# Side-chain swaps in a nanobody designed against a PadR-family domain

The target, transcription regulator PadR N-terminal domain-containing protein from a Planctomycetota bacterium: MNLQPLVLALLEGGPLYGYLIAQRARKKAGLKWEEGTLYPLLHKMERGGLVRSEWREAPGERRRKYYALTRSGHAALAGARTDWREQVKAVSRILLGGRHADAR

The starting nanobody, numbered sequentially along its chain: QVQLQESGGGSVQAGGSLRLSCVASGSISRIQATDWYRQAPGKQRELVAGIDSDGRTMYGDFVKGRFTISRDNAKNTVYLQMDSLKPEDTAVYYCAAIVLGRGYILTDYWGHGTQVTVSS

Predicted structure:
């Protein structure tokens, strides 16, 4: 499963650091993302221009790296949602015998 | 699809210099960033330097100003100038490109690597 669209969606509401991204994936969908999977993906997404990071410091705590969507990140999220809707429609025609495809 | 070819590796004495080249071909207009990594025997691959499409650069902490990454867009080539080389810089150096594919999905492409050996 490609996790990029899910990370984009989790960042739609504003900047988050890696631990919070993983925590929200678990809370919303029961997905368990290991640090060895999530952080390399975040690095690639930043190198690819879909997110930008900024170091932020909380009082009494070490700095944390927050990630936010760029303009391209928002475009990628919109495209991913469209692709998912089309995929669901197409799969439903075969898997469900076309019953849900007519419901649109 | 993107192909990457590294060159410029070799053997040098400590304190010497080398310039690595990474030539890209194929769907190169979709490249968002090009990075150099290195891997010594028995060690994990580590980032050496990177340059994105905006020209922003980054360096691994161990570089300490000794290496410089640059890009020549006319030649589709990214360079790594390596100065003040140390024996611990001995490794295979890999070029990697982050490419924006269909649907805004990012894909990595890697070269085959070039050996750098630094003698004490």

Every structure and binding effect described here is predicted by computation rather than measured.

## CDR2 and CDR3

Round 1. What does D54G do in the binder's CDR2?

Prediction: Affinity is essentially unchanged, so the starting design remains the incumbent. Asp54 forms a salt bridge with target Arg52, whereas glycine makes no steady contact. The bridge appears dispensable, although a new contact between binder Ile105 and target Pro5 may offset its loss.

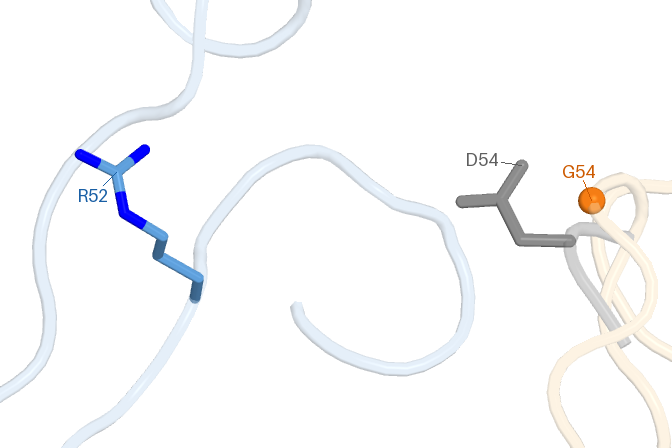
D54G near target Arg52, with the old side chain gray, the new one orange and target residues blue. Throughout, dashed lines are the polar contacts of just the one model drawn; a bond that most other predictions lack is treated as absent in the text.

Round 2. How does Y104G, in CDR3, compare?

Prediction: It scores above the incumbent and replaces it. Glycine gives up the tyrosine's packing on target Ala75 and Ala76 but keeps the backbone hydrogen bond to target Gln4, while binder Ile105 gains contact with target Pro5. A smaller, more flexible residue may let the loop settle more comfortably.

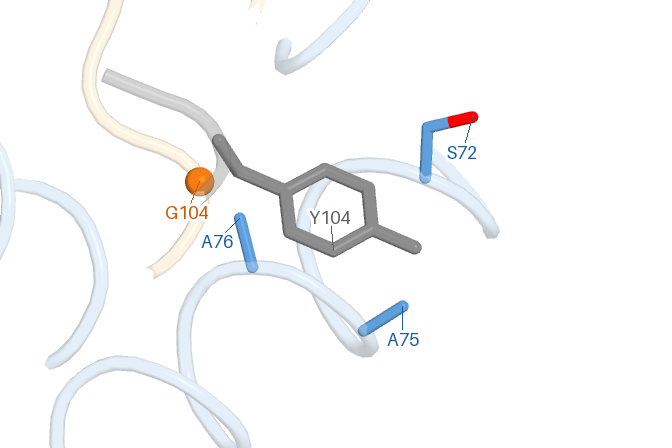
Y104G beside target Ser72, Ala75 and Ala76.

Round 3. What follows from I105L, next door?

Prediction: The variant scores level with the incumbent and is not kept. Isoleucine rests on target Asn2 and Pro5, leucine on Asn2 and Gln4. Either hydrophobic shape seems to serve.

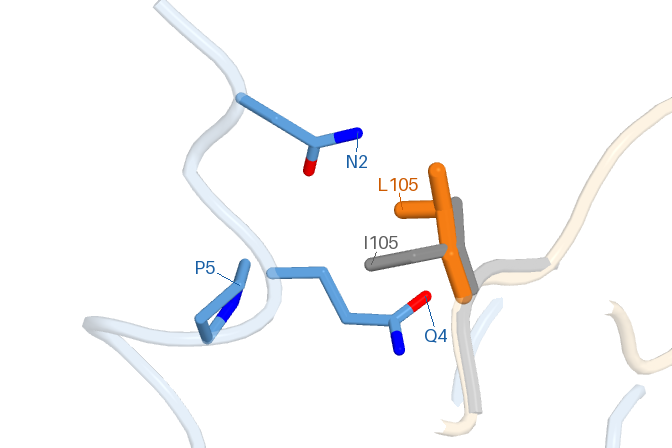
I105L with target Asn2, Gln4 and Pro5.

Round 4. What happens when CDR3 takes G104M, I105Q and L106S together?

Prediction: Affinity falls steeply, and the complex cannot be modelled reliably. In the incumbent, Leu106 lies against target Lys44, Met45, Gly48 and Leu50. Small, polar serine would cover that patch poorly, but the other swaps could also be responsible.

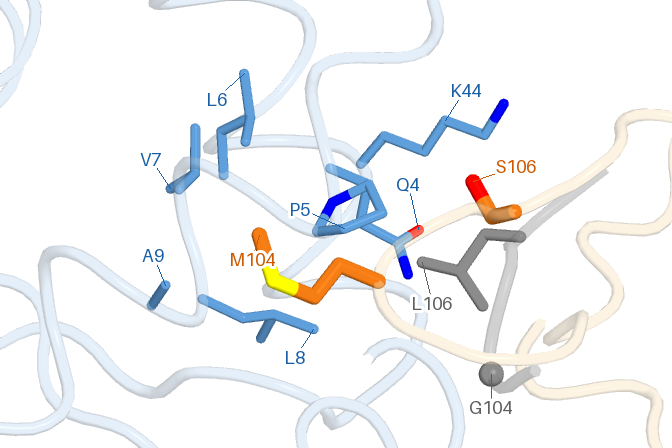
G104M and L106S laid onto the earlier design's pose, with target residues including Gln4, Pro5, Leu8 and Lys44.

Round 5. How does the binder fare with T57I and M58Q in CDR2, plus I105L?

Prediction: The combination is computed to be favorable and becomes the incumbent. Position 57 has no steady target contact before or after, and Gln58 lies against target Arg47 as methionine did. Leu105 trades target Asn2 and Pro5 for Gln4. Since I105L alone was neutral, the CDR2 pair may contribute, but neither swap can be credited individually.

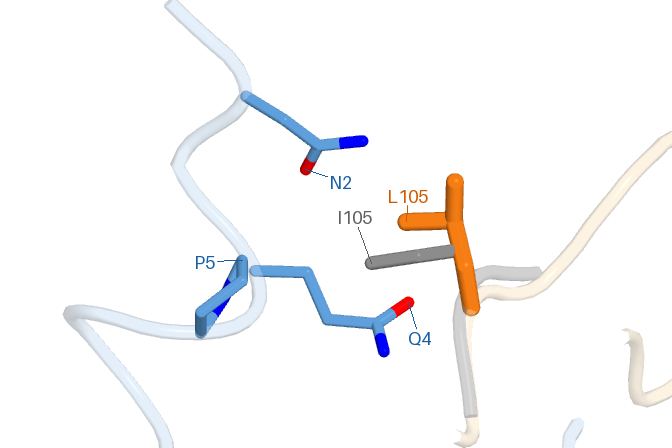
I105L beside target Asn2, Gln4 and Pro5.

## Around target Arg47 and Gly48

Round 6. What comes of D35E in CDR1, with L100Y and G104Q in CDR3?

Prediction: Affinity is far lower than the incumbent's. Glu35 preserves the salt bridge to target Arg47 and adds a hydrogen bond to target His43. Tyr100 only grazes the target, as leucine did. Gln104 reaches target Ala76 but loses the backbone bond to Gln4. All three side chains grow, so crowding is plausible, though no single cause is isolated.

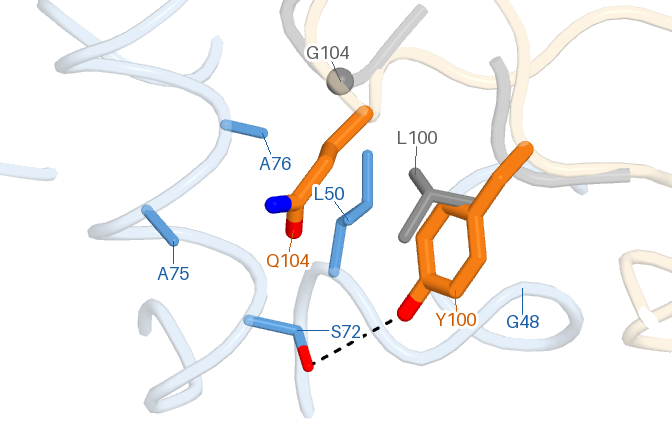
G104Q and L100Y with target Gly48, Leu50, Ser72, Ala75 and Ala76.

Round 7. What is the effect of A33R in CDR1?

Prediction: This swap is computed to be strongly unfavorable. Alanine sits against target Arg47, and arginine keeps that contact while bringing two positive charges together. Repulsion probably outweighs the hydrogen bonds gained elsewhere, including one from binder Tyr37 to the same Arg47.

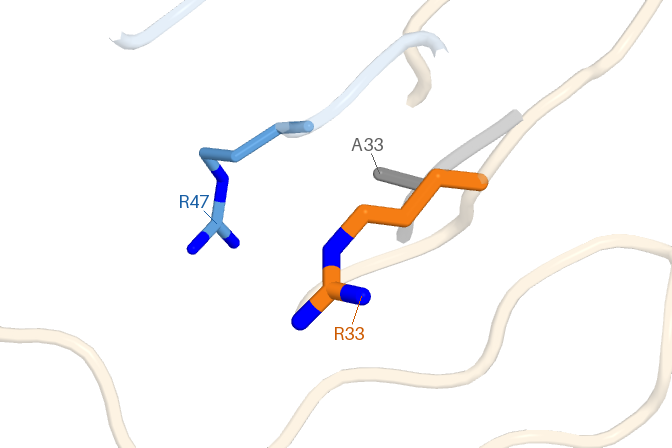
A33R next to target Arg47.

Round 8. And Q32L, one position earlier?

Prediction: The variant scores far below the incumbent. Glutamine and leucine both rest on target Gly48, so the contacts do not explain the drop. The site may prefer a side chain with a polar tip.

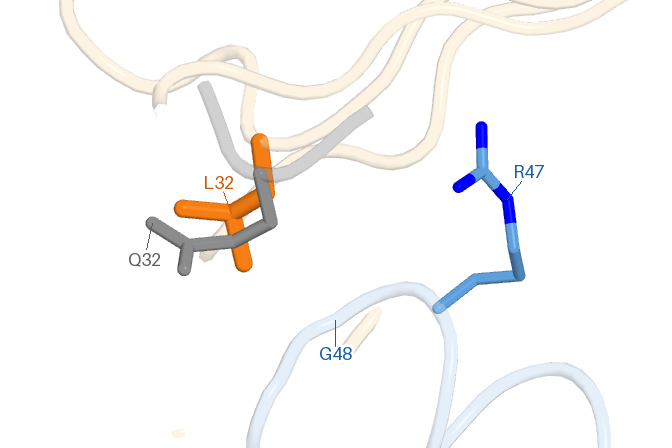
Q32L near target Arg47 and Gly48.

Round 9. What do D52N in CDR2 and I98V and L105G in CDR3 do together?

Prediction: Affinity drops sharply, with no trustworthy binding arrangement. In the incumbent, binder Asp52 brushes target Arg47, Ile98 presses against it, and Leu105 meets target Gln4. The swaps remove a complementary charge and trim two hydrophobic side chains, and any of these losses could matter.

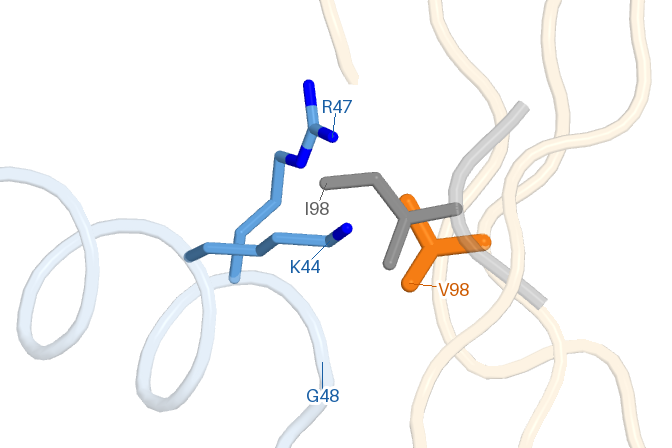
I98V with target Lys44, Arg47 and Gly48.

## CDR3 against the target helices

Round 10. What does G104Y do in the present incumbent?

Prediction: Affinity is lower, so glycine stays. Tyrosine regains its contacts with target Ala75 and Ala76 and retains the backbone bond to Gln4. As in round 2, the extra packing does not pay, perhaps because the ring constrains the loop.

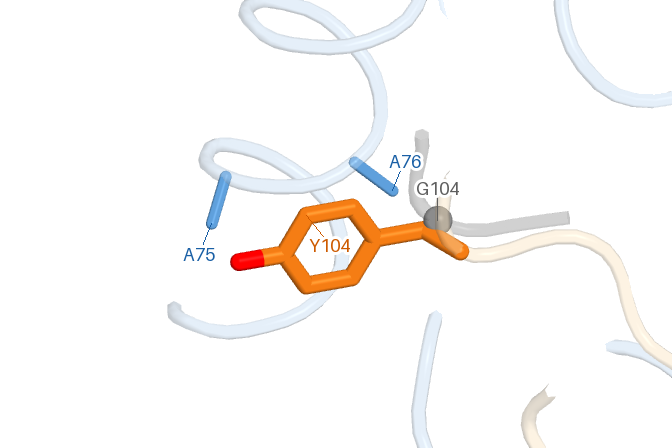
G104Y against target Ala75 and Ala76.

Round 11. How does I98D change matters?

Prediction: It is computed to be highly unfavorable. Ile98 lies on target Arg47, whereas aspartate touches target Lys44 without forming a salt bridge. Binder Gly104 also loses its bond to target Gln4, though Gln58 gains one to target His43. The likely cost is an uncompensated charge in place of a hydrophobic contact.

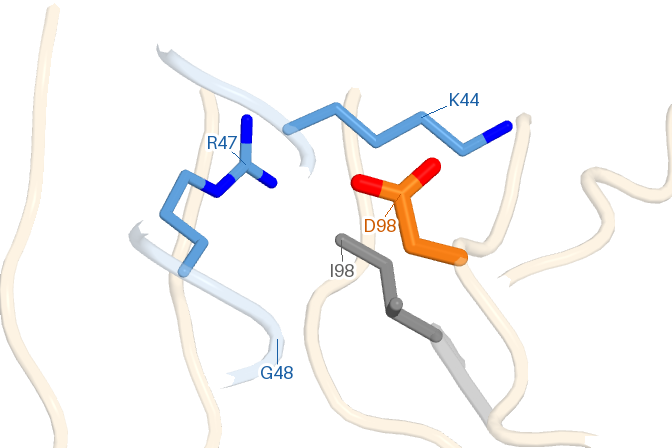
I98D among target Lys44, Arg47 and Gly48.

Round 12. What about the opposite charge, I98K?

Prediction: This variant scores far below the incumbent, and its placement on the target is uncertain. Lysine would put a positive charge near target Lys44 and Arg47. With both charges disfavored, position 98 seems to need a nonpolar group against the hydrocarbon stems of those side chains.

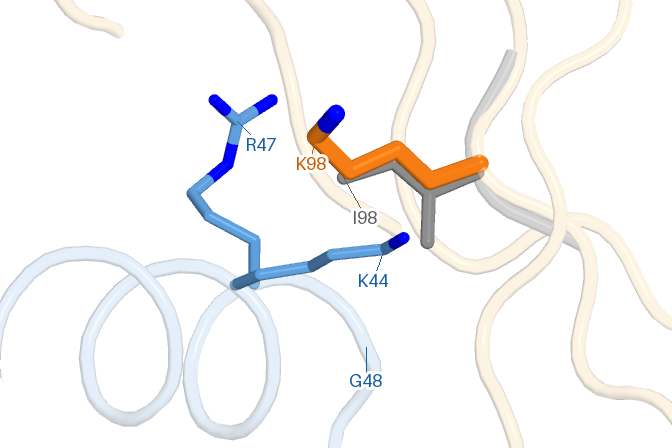
I98K laid onto the earlier design's pose, with target Lys44, Arg47 and Gly48.

## CDR1 and CDR3

Round 13. Where does Q32R leave the design?

Prediction: Affinity rises, making this the incumbent. Arginine rests on target Gly48, as glutamine and leucine did, so the contacts alone do not account for the gain. The three results fit a preference for a long, polar-tipped side chain. Unlike Arg33, Arg32 shows no close like-charge approach to target Arg47.

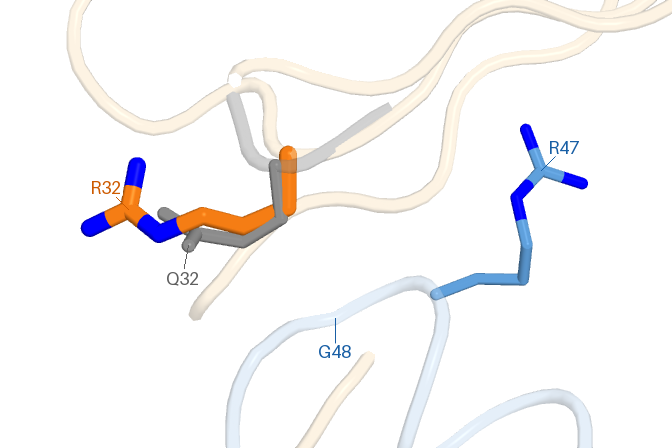
Q32R near target Arg47 and Gly48.

Round 14. What does T107N do in CDR3?

Prediction: Affinity is higher, and the swap is carried forward. Neither threonine nor asparagine steadily touches the target. Binder Ile98 shifts from target Arg47 to Lys44, and Gly104 loses its backbone bond to target Gln4. The benefit may come indirectly through loop shape, but the contacts leave it unexplained.

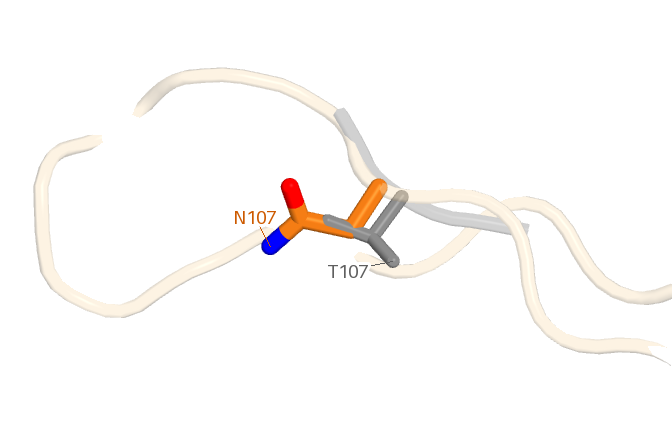
T107N, with no target residue close enough to be drawn.

Round 15. With Arg32 and Asn107 in place, how does G104Y perform?

Prediction: Affinity falls a long way. Glycine only skims target Leu50 and Ala76, while tyrosine lies against Ala75 and Ala76. Once more, the fuller contact seems to cost the loop more than it returns.

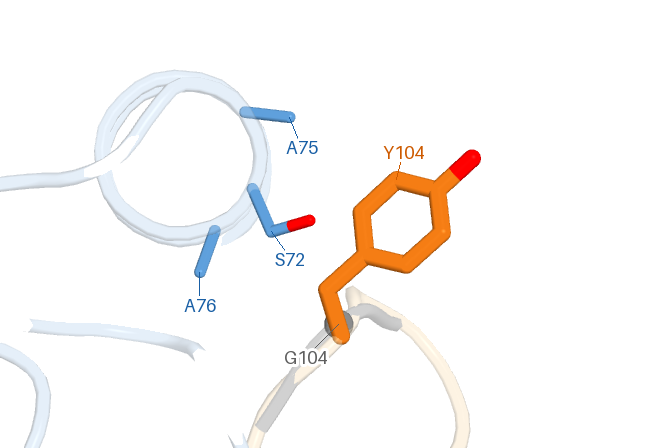
G104Y with target Ser72, Ala75 and Ala76.

Round 16. What results from D35W in CDR1, with L105I and L106T in CDR3?

Prediction: The trio scores far below the incumbent, and the binder shifts on the target. Trp35 touches target Arg47 but cannot form aspartate's salt bridge. Thr106 loses steady contact, while Ile105 takes over part of Leu106's role, bonding through its backbone to target Gln4 and resting on Lys44 and Leu50. The changes at 35 and 106 are plausible causes, but cannot be separated.

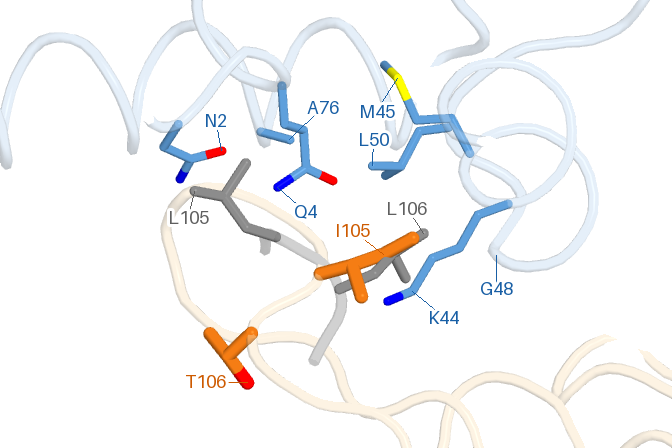
L105I and L106T with target residues including Gln4, Lys44, Gly48 and Leu50.

## What this target wants

The best design is the round 14 incumbent, carrying Q32R, T57I, M58Q, Y104G, I105L and T107N. Its predicted affinity is far higher than the starting design's, and its interface is modelled with confidence.

Its sequence: QVQLQESGGGSVQAGGSLRLSCVASGSISRIRATDWYRQAPGKQRELVAGIDSDGRIQYGDFVKGRFTISRDNAKNTVYLQMDSLKPEDTAVYYCAAIVLGRGGLLNDYWGHGTQVTVSS

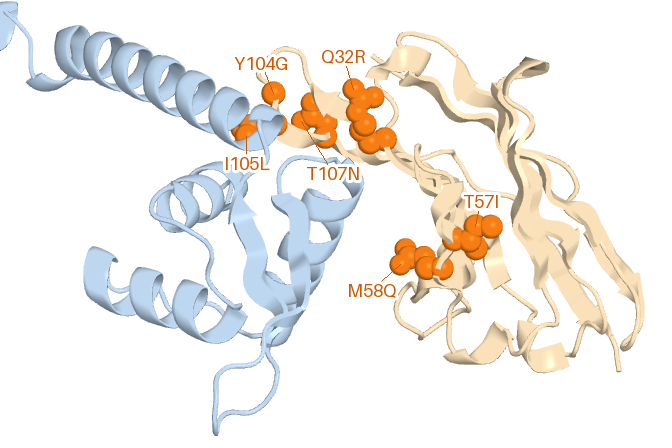
The final complex, with the target pale blue, the binder pale orange and side chains that differ from the start as orange spheres.

The predictions favor a binder that meets the target's basic helix with both acidic and nonpolar groups. Binder Asp35 pairs with target Arg47 and Asp108 with target Lys44, while Ile98 lies against Lys44 and Gln58 hydrogen-bonds to target His43. Leu106 covers target Lys44, Gly48 and Leu50 and bonds through its backbone to Gln4. Of these positions, only 98 was varied alone, so the case for the others rests on contacts and combined swaps.

Around that core, the predictions favor arginine at binder position 32, over target Gly48, and leucine or isoleucine at 105, by the target's N-terminus. They also favor glycine at 104 and, for unclear reasons, asparagine at 107. They argue against leucine at 32, arginine at 33, either charge at 98 and tyrosine at 104, even when such a swap adds contacts.